The binder covers a surface of the DUF2442 domain-containing protein from Flavobacteriales that is part helix and part loop. Aromatic side chains line the helical portion, while the neighboring loops and the N-terminal segment present tryptophans, aspartates and exposed backbone. The binder is an antibody Fv, numbered sequentially along each chain.

Target sequence: MMTLIWVTKAEYVSDYKINFTFNTGEEVIVNLEQYLDDGIFLKLKKKDYFRNFKLNSWTVEWENGADFSPEFLYSLKPDKELIL

Starting design: VH: QVQLQQPGAELVKPGASVKMSCKASGYSFSFHAFTWVKQRPGQGLEWIGDIFMASGRTNYNEKFKSKATLTVDTSSSTAYMQLRSLTSEDSAVYYCARVDALSFSSSTGMDYWGQGTSVTVSS VL: DIVLTQSPVSLAVSLGQRATISCRASESVSVGDYRYLYWYQQKPGQAPKLLIYRGSNLASGIPARFSGSGSRTDFTLTIHPVEADDVATYYCQQYINFQATFGGGTKLEIK

Backbone model:
Amino acid sequence: MMTLIWVTKAEYVSDYKINFTFNTGEEVIVNLEQYLDDGIFLKLKKKDYFRNFKLNSWTVEWENGADFSPEFLYSLKPDKELIL
Amino acid sequence: QVQLQQPGAELVKPGASVKMSCKASGYSFSFHAFTWVKQRPGQGLEWIGDIFMASGRTNYNEKFKSKATLTVDTSSSTAYMQLRSLTSEDSAVYYCARVDALSFSSSTGMDYWGQGTSVTVSS
Amino acid sequence: DIVLTQSPVSLAVSLGQRATISCRASESVSVGDYRYLYWYQQKPGQAPKLLIYRGSNLASGIPARFSGSGSRTDFTLTIHPVEADDVATYYCQQYINFQATFGGGTKLEIK
């Protein structure tokens, strides 16, 4: 049984990429570009705005209220098992 | 308007497989997870598993890991569940539901549900 | 898996009165101010409908006479005033670490 997942560290890499560290100790670089095409996330397409995030107790958030679920970010880890 | 369309009924023989669909409309498909729930007649709700649309990652209730396979077809906005090696214990209504999986602050749980597919496994 | 225990299994409440339904989790489903606990209503022959998300937030279109409270392991769904349309089975549900479980359900009747 896995423990609750949350982000403990987030470092901007480049473009729309952030290196996330989770409470499990695992790290993953996530490219968020494809998730910025709607709603509150549209402003994040400006790279200067995207870079200016902060880490709250759980995850990254931006001044306009945008955030990403830790579980969503964790699901993007490369070590995934897909059923085709 | 968000809708999840499921076929109403499936009558199947013991030992066979069935693959049922959950067709989504009225929202952007790629930003959600789909979850599947079993309910036998007169019984409570049982979580089967989910699939994250953006990554294709699946999570299964261990009880169903050898019974169910979850897949998606993003081009048709349809989630699928295949049940294999059917027995009378698999006779139930199977619901699909949508979960907002993208945002932490707006996560609402299973906010829209299909009307369910009634699977009857005839002996 | 986190086990959710609902009580009572059933209750009968007079119209206009208060119904109180409890959900107890075997492990905390709260971290900080986030509560990974949800409530659903299911009427006979229908799919479940979301009532309350993250412990206390009212879902869209749900009347304010429904409310949720609690934290960590002890959660409560309150219906006040109870109306005839509230005859249903109510389920709590948690979702932590990619695993969901439901409570066993509580059947509400009008007496």

All structures and outcomes here are computed, and none has been checked by experiment. Each variant is built on the working design, the best so far, and compared with it.

## Variant 1: heavy-chain 101, light-chain 32

Heavy-chain A101→Y comes with light-chain G32→R. The alanine only grazes target S69 and F72, and the glycine hardly reaches target W58. The pair comes out ahead in the prediction and is carried forward.

Heavy-chain Y101 lies against target F72 and hydrogen-bonds through its backbone to S69. Light-chain R32 rests on target W58 and bonds to the S57 backbone. Both longer side chains plausibly fill unused space, though their contributions cannot be separated.

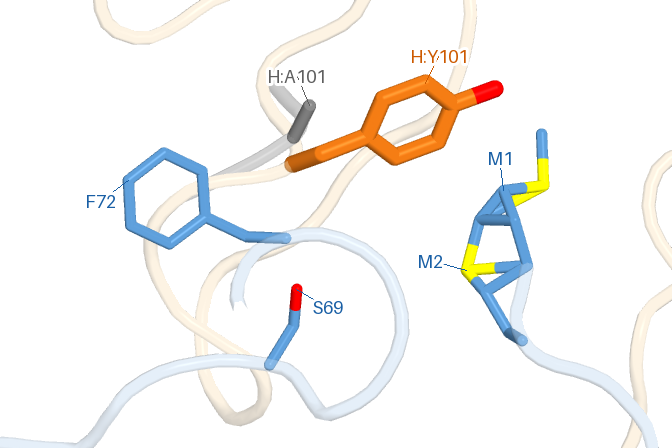
Heavy-chain A101→Y near target S69 and F72, with the old side chain gray, the new one orange and target residues blue. Each close-up shows one of several predicted models, with close polar atoms joined by dashes; only those that persist from model to model count as bonds in the text.

## Variant 2: heavy-chain 28 and 52, light-chain 95

The mutations are heavy-chain S28→T and F52→Y, plus light-chain Y95→N. The serine brushes target D38, the phenylalanine sits against target S75, and the tyrosine has no lasting contact. The calculation favors the set, which joins the working design.

Heavy-chain Y52 still meets target S75, while the other new residues make no steady contact. The contacts do not explain the gain.

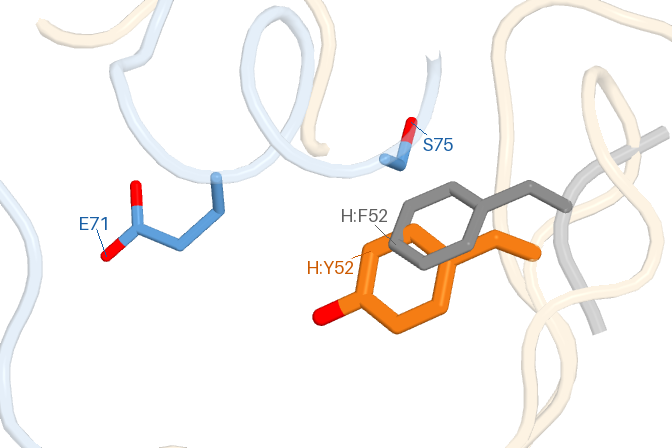
Heavy-chain F52→Y beside target E71 and S75.

## Variant 3: heavy-chain 105, light-chain 31 and 32

Heavy-chain S105→G removes a hydroxyl that, like the residue's backbone, bonds to target D67. Light-chain V31→L alters a contact with target L4 and W58, and light-chain R32→F replaces the arginine that reaches target S57 and W58. This combination is predicted to diminish binding sharply and is dropped.

The antibody can no longer be placed reliably. Lost side-chain hydrogen bonds or a more flexible loop could be responsible, but no single mutation can be blamed.

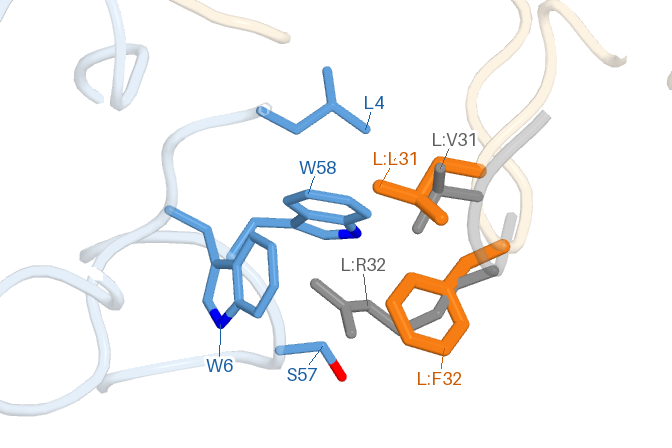
Light-chain R32→F and V31→L with target L4, W6, S57 and W58.

## Variant 4: heavy-chain 102 and 104

Heavy-chain L102→Q and F104→P both fall in CDR-H3. The leucine nestles among target F41, F68 and F72 and pairs backbones with S69. The phenylalanine contacts target W58, S69 and P70, and its backbone bonds to D67. The variant falls far behind in the prediction and is set aside.

No trustworthy binding mode emerges. Glutamine is probably too polar for the aromatic cluster, and proline lacks the backbone NH that an aspartate could accept.

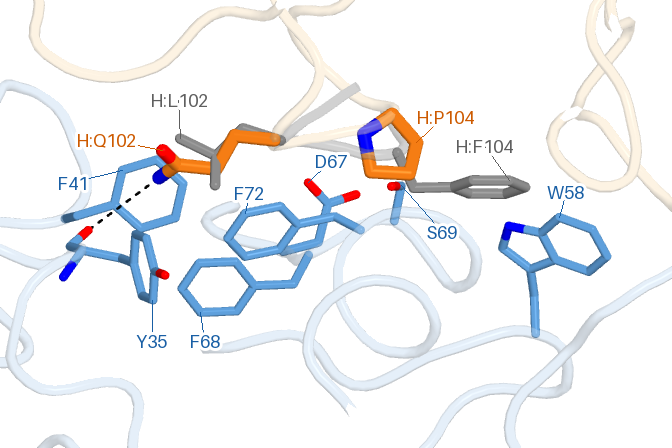
Heavy-chain L102→Q and F104→P among target F41, W58, D67, F68, S69 and F72.

## Variant 5: heavy-chain 31 and 102

Heavy-chain F31→R replaces a ring lying against target Y35, and heavy-chain L102→F enlarges the residue facing target F41, F68 and F72. Together they are expected to enhance affinity, and both are kept.

Heavy-chain R31 forms a salt bridge with target D37. Heavy-chain F102 retains the leucine's partners and adds target Y35, although heavy-chain Y101 loses touch with target F72. The likely benefit is a better-filled aromatic pocket with a complementary charge at its rim.

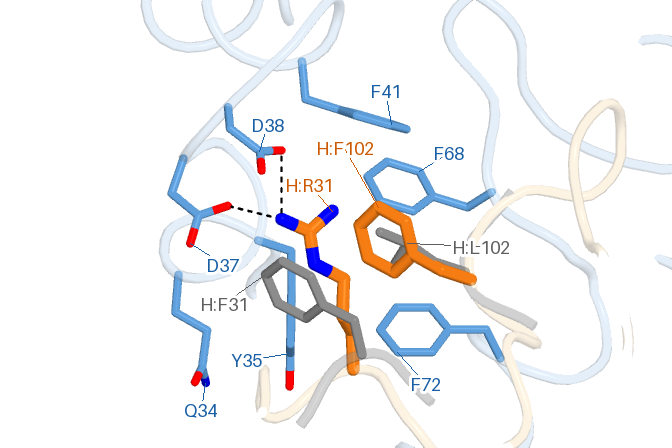
Heavy-chain L102→F and F31→R with target Y35, D37, F41, F68 and F72.

## Variant 6: heavy-chain 101

Heavy-chain Y101→L changes a residue whose only steady contact at this stage is a backbone hydrogen bond to target S69. The calculation disfavors it, so tyrosine stays.

Leucine preserves that bond, leaving the loss unexplained by the contacts. The ring may cover the surface or support the loop better.

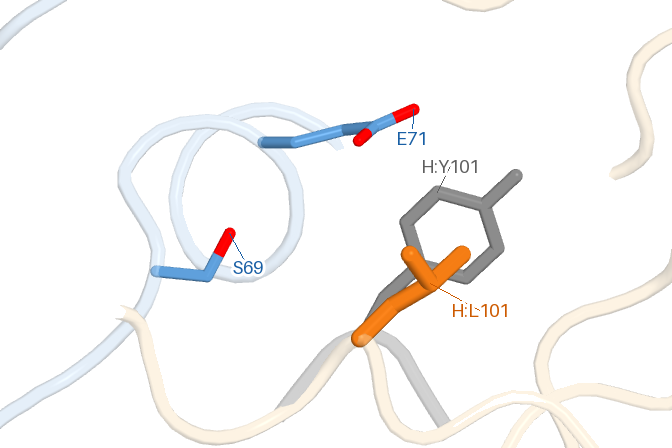
Heavy-chain Y101→L next to target S69 and E71.

## Variant 7: light-chain 36

Light-chain Y36→F removes the hydroxyl from a ring touching target L4. This mutation is predicted to boost binding and enters the working design.

The ring now meets target W58 as well, and heavy-chain Y52 gains contact with target E71. Because the mutation stands alone, the gain belongs to it. A wholly nonpolar ring probably settles more easily between leucine and tryptophan.

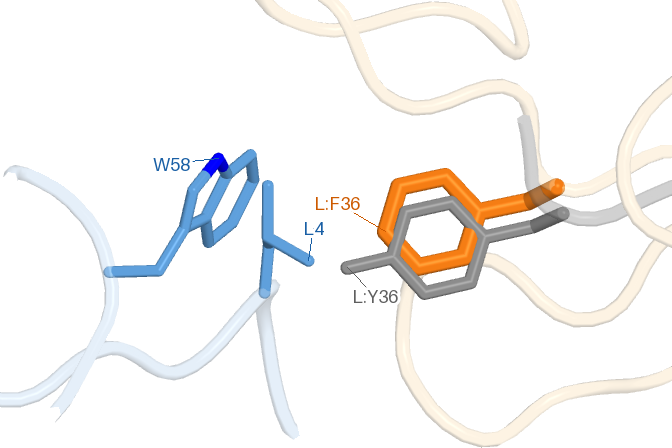
Light-chain Y36→F with target L4 and W58.

## Variant 8: heavy-chain 57

Heavy-chain R57→P replaces a CDR-H2 arginine that lies along target S75 and D79 and bonds to the backbone of K77 and P78, close to the like charge of K77. The change is expected to reduce affinity greatly and is discarded.

Proline keeps only the target S75 contact, and neighboring heavy-chain Y52 and S55 both lose their hold on that serine. This spreading damage suggests that proline distorts the loop.

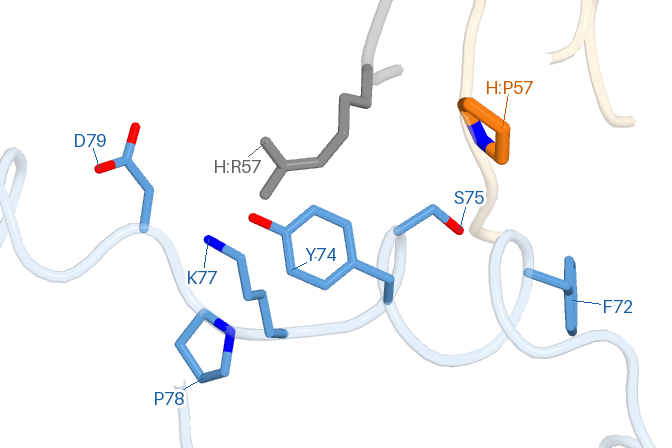
Heavy-chain R57→P near target S75, K77, P78 and D79.

## Variant 9: heavy-chain 52, light-chain 33

Heavy-chain Y52→F is paired with light-chain D33→N. The tyrosine now hydrogen-bonds to target E71 and leans on E71 and S75, while the aspartate skims target W58. The prediction is essentially level, and the working design stands.

Heavy-chain F52 makes only glancing contact, and light-chain N33 has no steady partner. The tyrosine's hydrogen bond seems to matter little here, unless the other mutation offsets its loss.

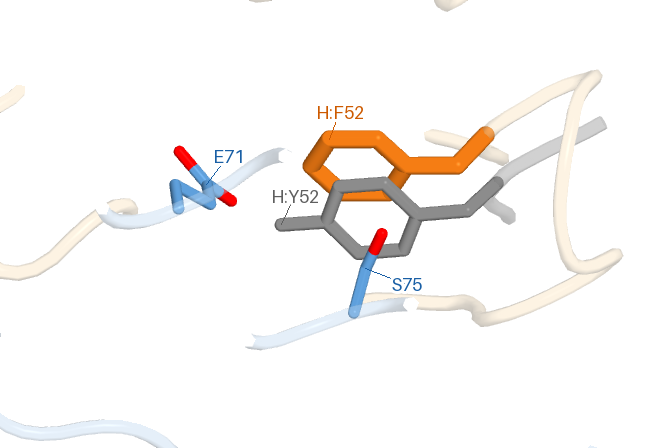
Heavy-chain Y52→F alongside target E71 and S75.

## Variant 10: heavy-chain 102 and 103

Heavy-chain F102→Q replaces the ring among target Y35, F41, F68 and F72, and heavy-chain S103→P removes a hydrogen bond to target D67. The calculation strongly disfavors the pair, and neither is kept.

The model finds no dependable placement. As in variant 4, glutamine in the pocket accompanies proline in the loop, so poor nonpolar packing and backbone strain remain equally plausible causes.

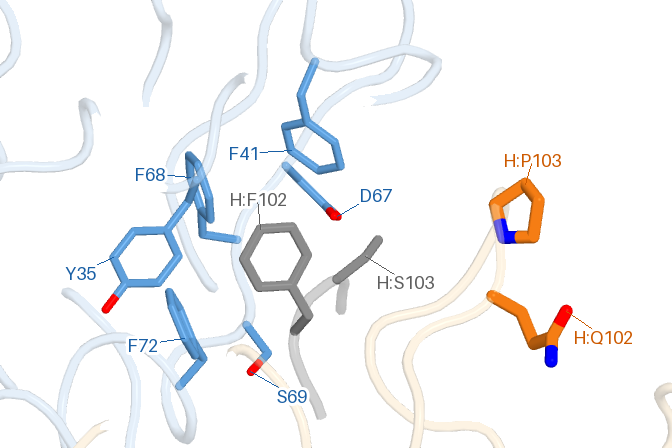
Heavy-chain F102→Q and S103→P laid onto the earlier design's pose, with target Y35, F41, D67, F68, S69 and F72.

## Variant 11: heavy-chain 99, light-chain 31

Heavy-chain V99→R changes a residue with no regular target contact, and light-chain V31→F enlarges one touching target L4 and W58. The variant comes out ahead in the prediction and becomes the working design.

Heavy-chain R99 forms a salt bridge with target E71, perhaps also easing repulsion from heavy-chain D50, which now lies near that glutamate. Light-chain F31 extends the nonpolar contact to target W6. Either mutation, or both, could account for the gain.

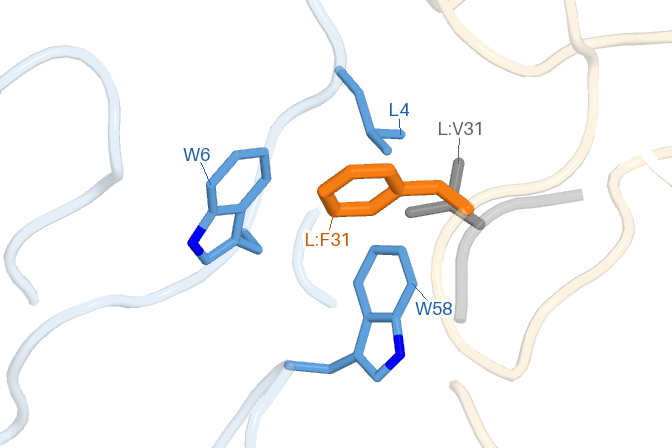
Light-chain V31→F with target L4, W6 and W58.

## Variant 12: heavy-chain 57

Heavy-chain R57→L replaces an arginine that now bonds to the backbone of target S75 and K77 and forms a salt bridge with D79. Predicted affinity is about unchanged, so arginine remains.

Leucine rests against target S75, K80, E81 and L82. Packing may compensate for the lost polar bonds, which are often worth little when exposed to water. This supports a proline-specific problem in variant 8.

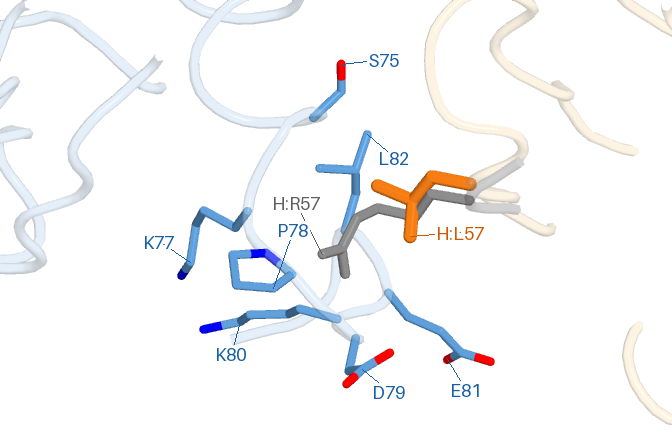
Heavy-chain R57→L beside target S75, K77, D79, K80, E81 and L82.

## Variant 13: heavy-chain 57, 104 and 105

Heavy-chain R57→L returns with heavy-chain F104→I and S105→R. The old arginine engages target S75, K77 and D79, the phenylalanine covers target W58, S69 and P70, and the serine bonds to target D67. The calculation shows no clear preference, and nothing is adopted.

Heavy-chain L57 touches only target S75, while heavy-chain I104 keeps the ring's partners. The backbone bonds from heavy-chain 104 and 105 to target D67 survive, though the side-chain bonds from heavy-chain 103 and 105 do not. The aspartate's grip on the loop backbone appears to matter more.

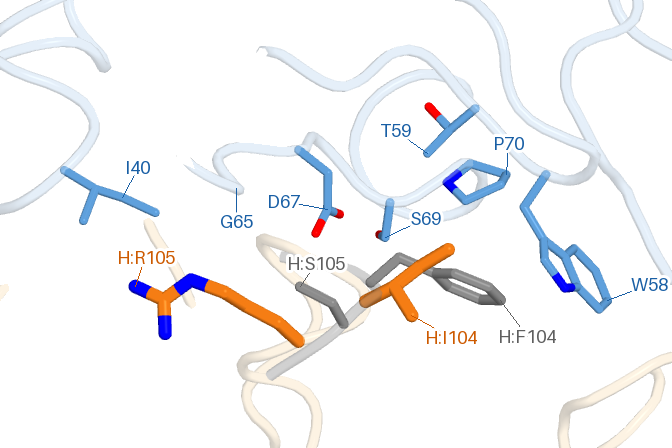
Heavy-chain F104→I and S105→R with target W58, D67, S69 and P70.

## Variant 14: heavy-chain 57 and 105

Here heavy-chain R57→L and S105→R come alone, again replacing the arginine at target S75, K77 and D79 and the serine at target D67. The pair draws even in the prediction and is not retained.

Heavy-chain L57 reaches target S75, K80 and L82. Heavy-chain R105 lies against target D67 and keeps the backbone bond but forms no salt bridge, which may be why its charge brings no evident benefit.

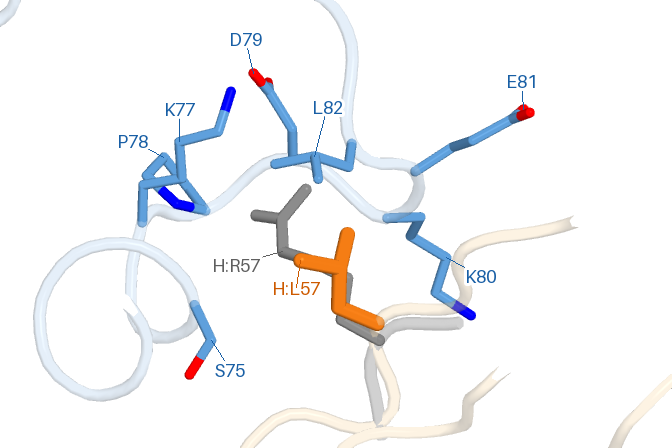
Heavy-chain R57→L near target S75, D79, K80 and L82.

## Variant 15: heavy-chain 30, 57 and 105

Heavy-chain S30→T, at a position just brushing target Y35 and F72, joins heavy-chain R57→L and S105→R, which remove the same polar contacts as before. Binding is predicted to stay much the same, and the working design is unchanged.

The threonine remains marginal, heavy-chain L57 meets only target S75, and heavy-chain R105 keeps its backbone bond to target D67. Leucine's shifting contacts across these variants suggest that it has no defined pocket.

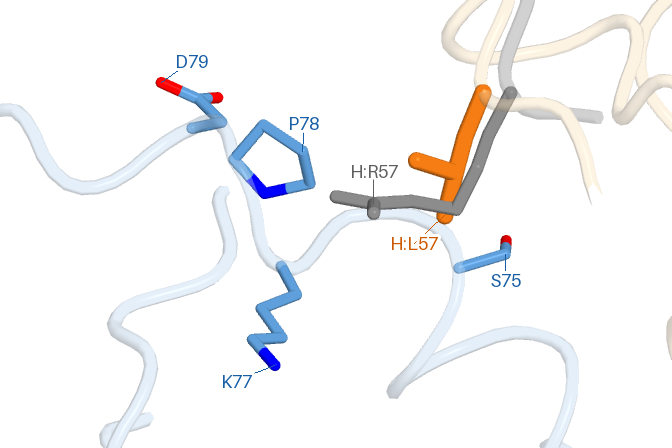
Heavy-chain R57→L with target S75, K77, P78 and D79.

## Variant 16: heavy-chain 101, light-chain 32 and 36

Heavy-chain Y101→R is combined with the light-chain reversions R32→G and F36→Y. The tyrosine contacts target S69, E71 and F72, the arginine target S57 and W58, and the phenylalanine target L4 and W58. The set is expected to reduce affinity substantially and is rejected.

Heavy-chain R101 gains a salt bridge with target E71 but loses F72, and both reverted residues disengage. Uncovering target W58 probably contributes, in keeping with variant 7, and the new salt bridge does not rescue the combination.

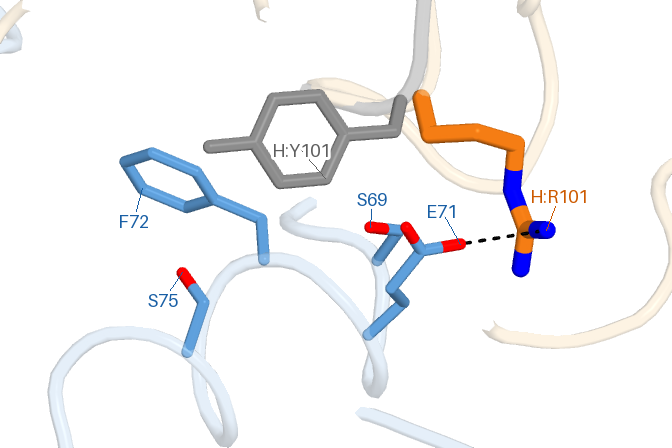
Heavy-chain Y101→R among target S69, E71, F72 and S75.

## Variant 17: light-chain 95

Light-chain N95→Y restores the original residue where asparagine makes no persistent contact. The calculation neither favors nor disfavors it, and asparagine stays.

The tyrosine now touches and hydrogen-bonds to target E71. That glutamate already has partners, so another may add little.

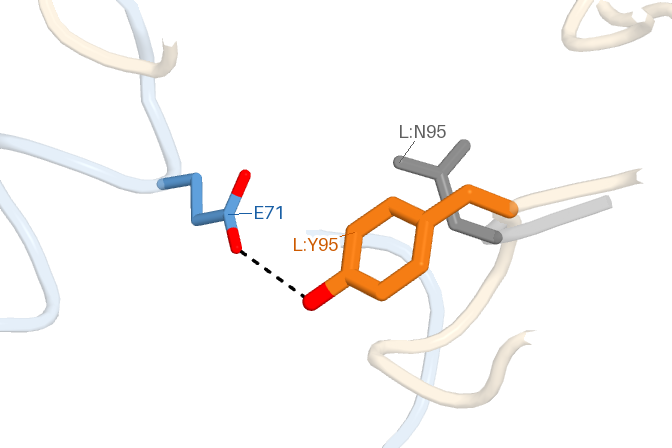
Light-chain N95→Y next to target E71.

## The resulting design

Variant 11 is the best overall, far ahead of the start in the prediction and with a confidently modelled interface. It carries heavy-chain S28→T, F31→R, F52→Y, V99→R, A101→Y and L102→F, and light-chain V31→F, G32→R, Y36→F and Y95→N.

Final design: VH: QVQLQQPGAELVKPGASVKMSCKASGYTFSRHAFTWVKQRPGQGLEWIGDIYMASGRTNYNEKFKSKATLTVDTSSSTAYMQLRSLTSEDSAVYYCARRDYFSFSSSTGMDYWGQGTSVTVSS VL: DIVLTQSPVSLAVSLGQRATISCRASESVSFRDYRFLYWYQQKPGQAPKLLIYRGSNLASGIPARFSGSGSRTDFTLTIHPVEADDVATYYCQQNINFQATFGGGTKLEIK

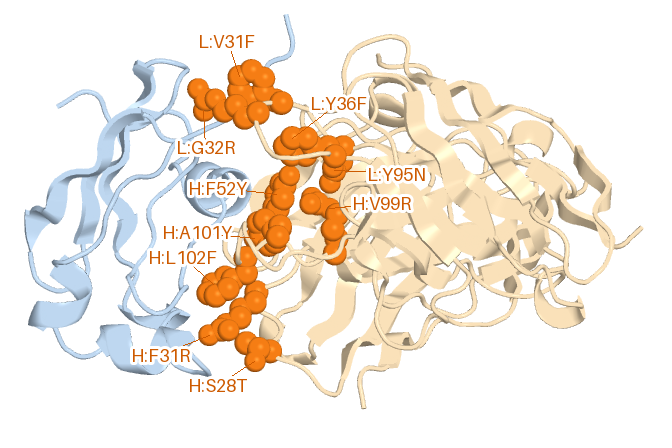
The whole final complex, with the target pale blue, the binder pale orange and side chains that differ from the start as orange spheres.

## What the predictions favor for this target

The predictions favor covering both nonpolar patches. Heavy-chain 102 suits a large hydrophobic residue, with phenylalanine filling the pocket of target Y35, F41, F68 and F72, and tyrosine is preferred to leucine at heavy-chain 101. Around target L4, W6 and W58, the favored arrangement has phenylalanines at light-chain 31 and 36 and arginine at light-chain 32. Heavy-chain 104 borders this patch and accepts phenylalanine or isoleucine.

The CDR-H3 backbone should stay free to bond with target D67 and S69. Arginines at heavy-chain 31 and 99 complement target D37 and E71, although each was tested only alongside another mutation. Heavy-chain 52, 57 and 105 and light-chain 95 allow some variation.

The calculations argue against proline at heavy-chain 57 and a hydroxyl on the ring at light-chain 36. With less certainty, since the changes came in groups, they also argue against glutamine in the aromatic pocket, proline at heavy-chain 103 or 104, and stripping contacts from target W58.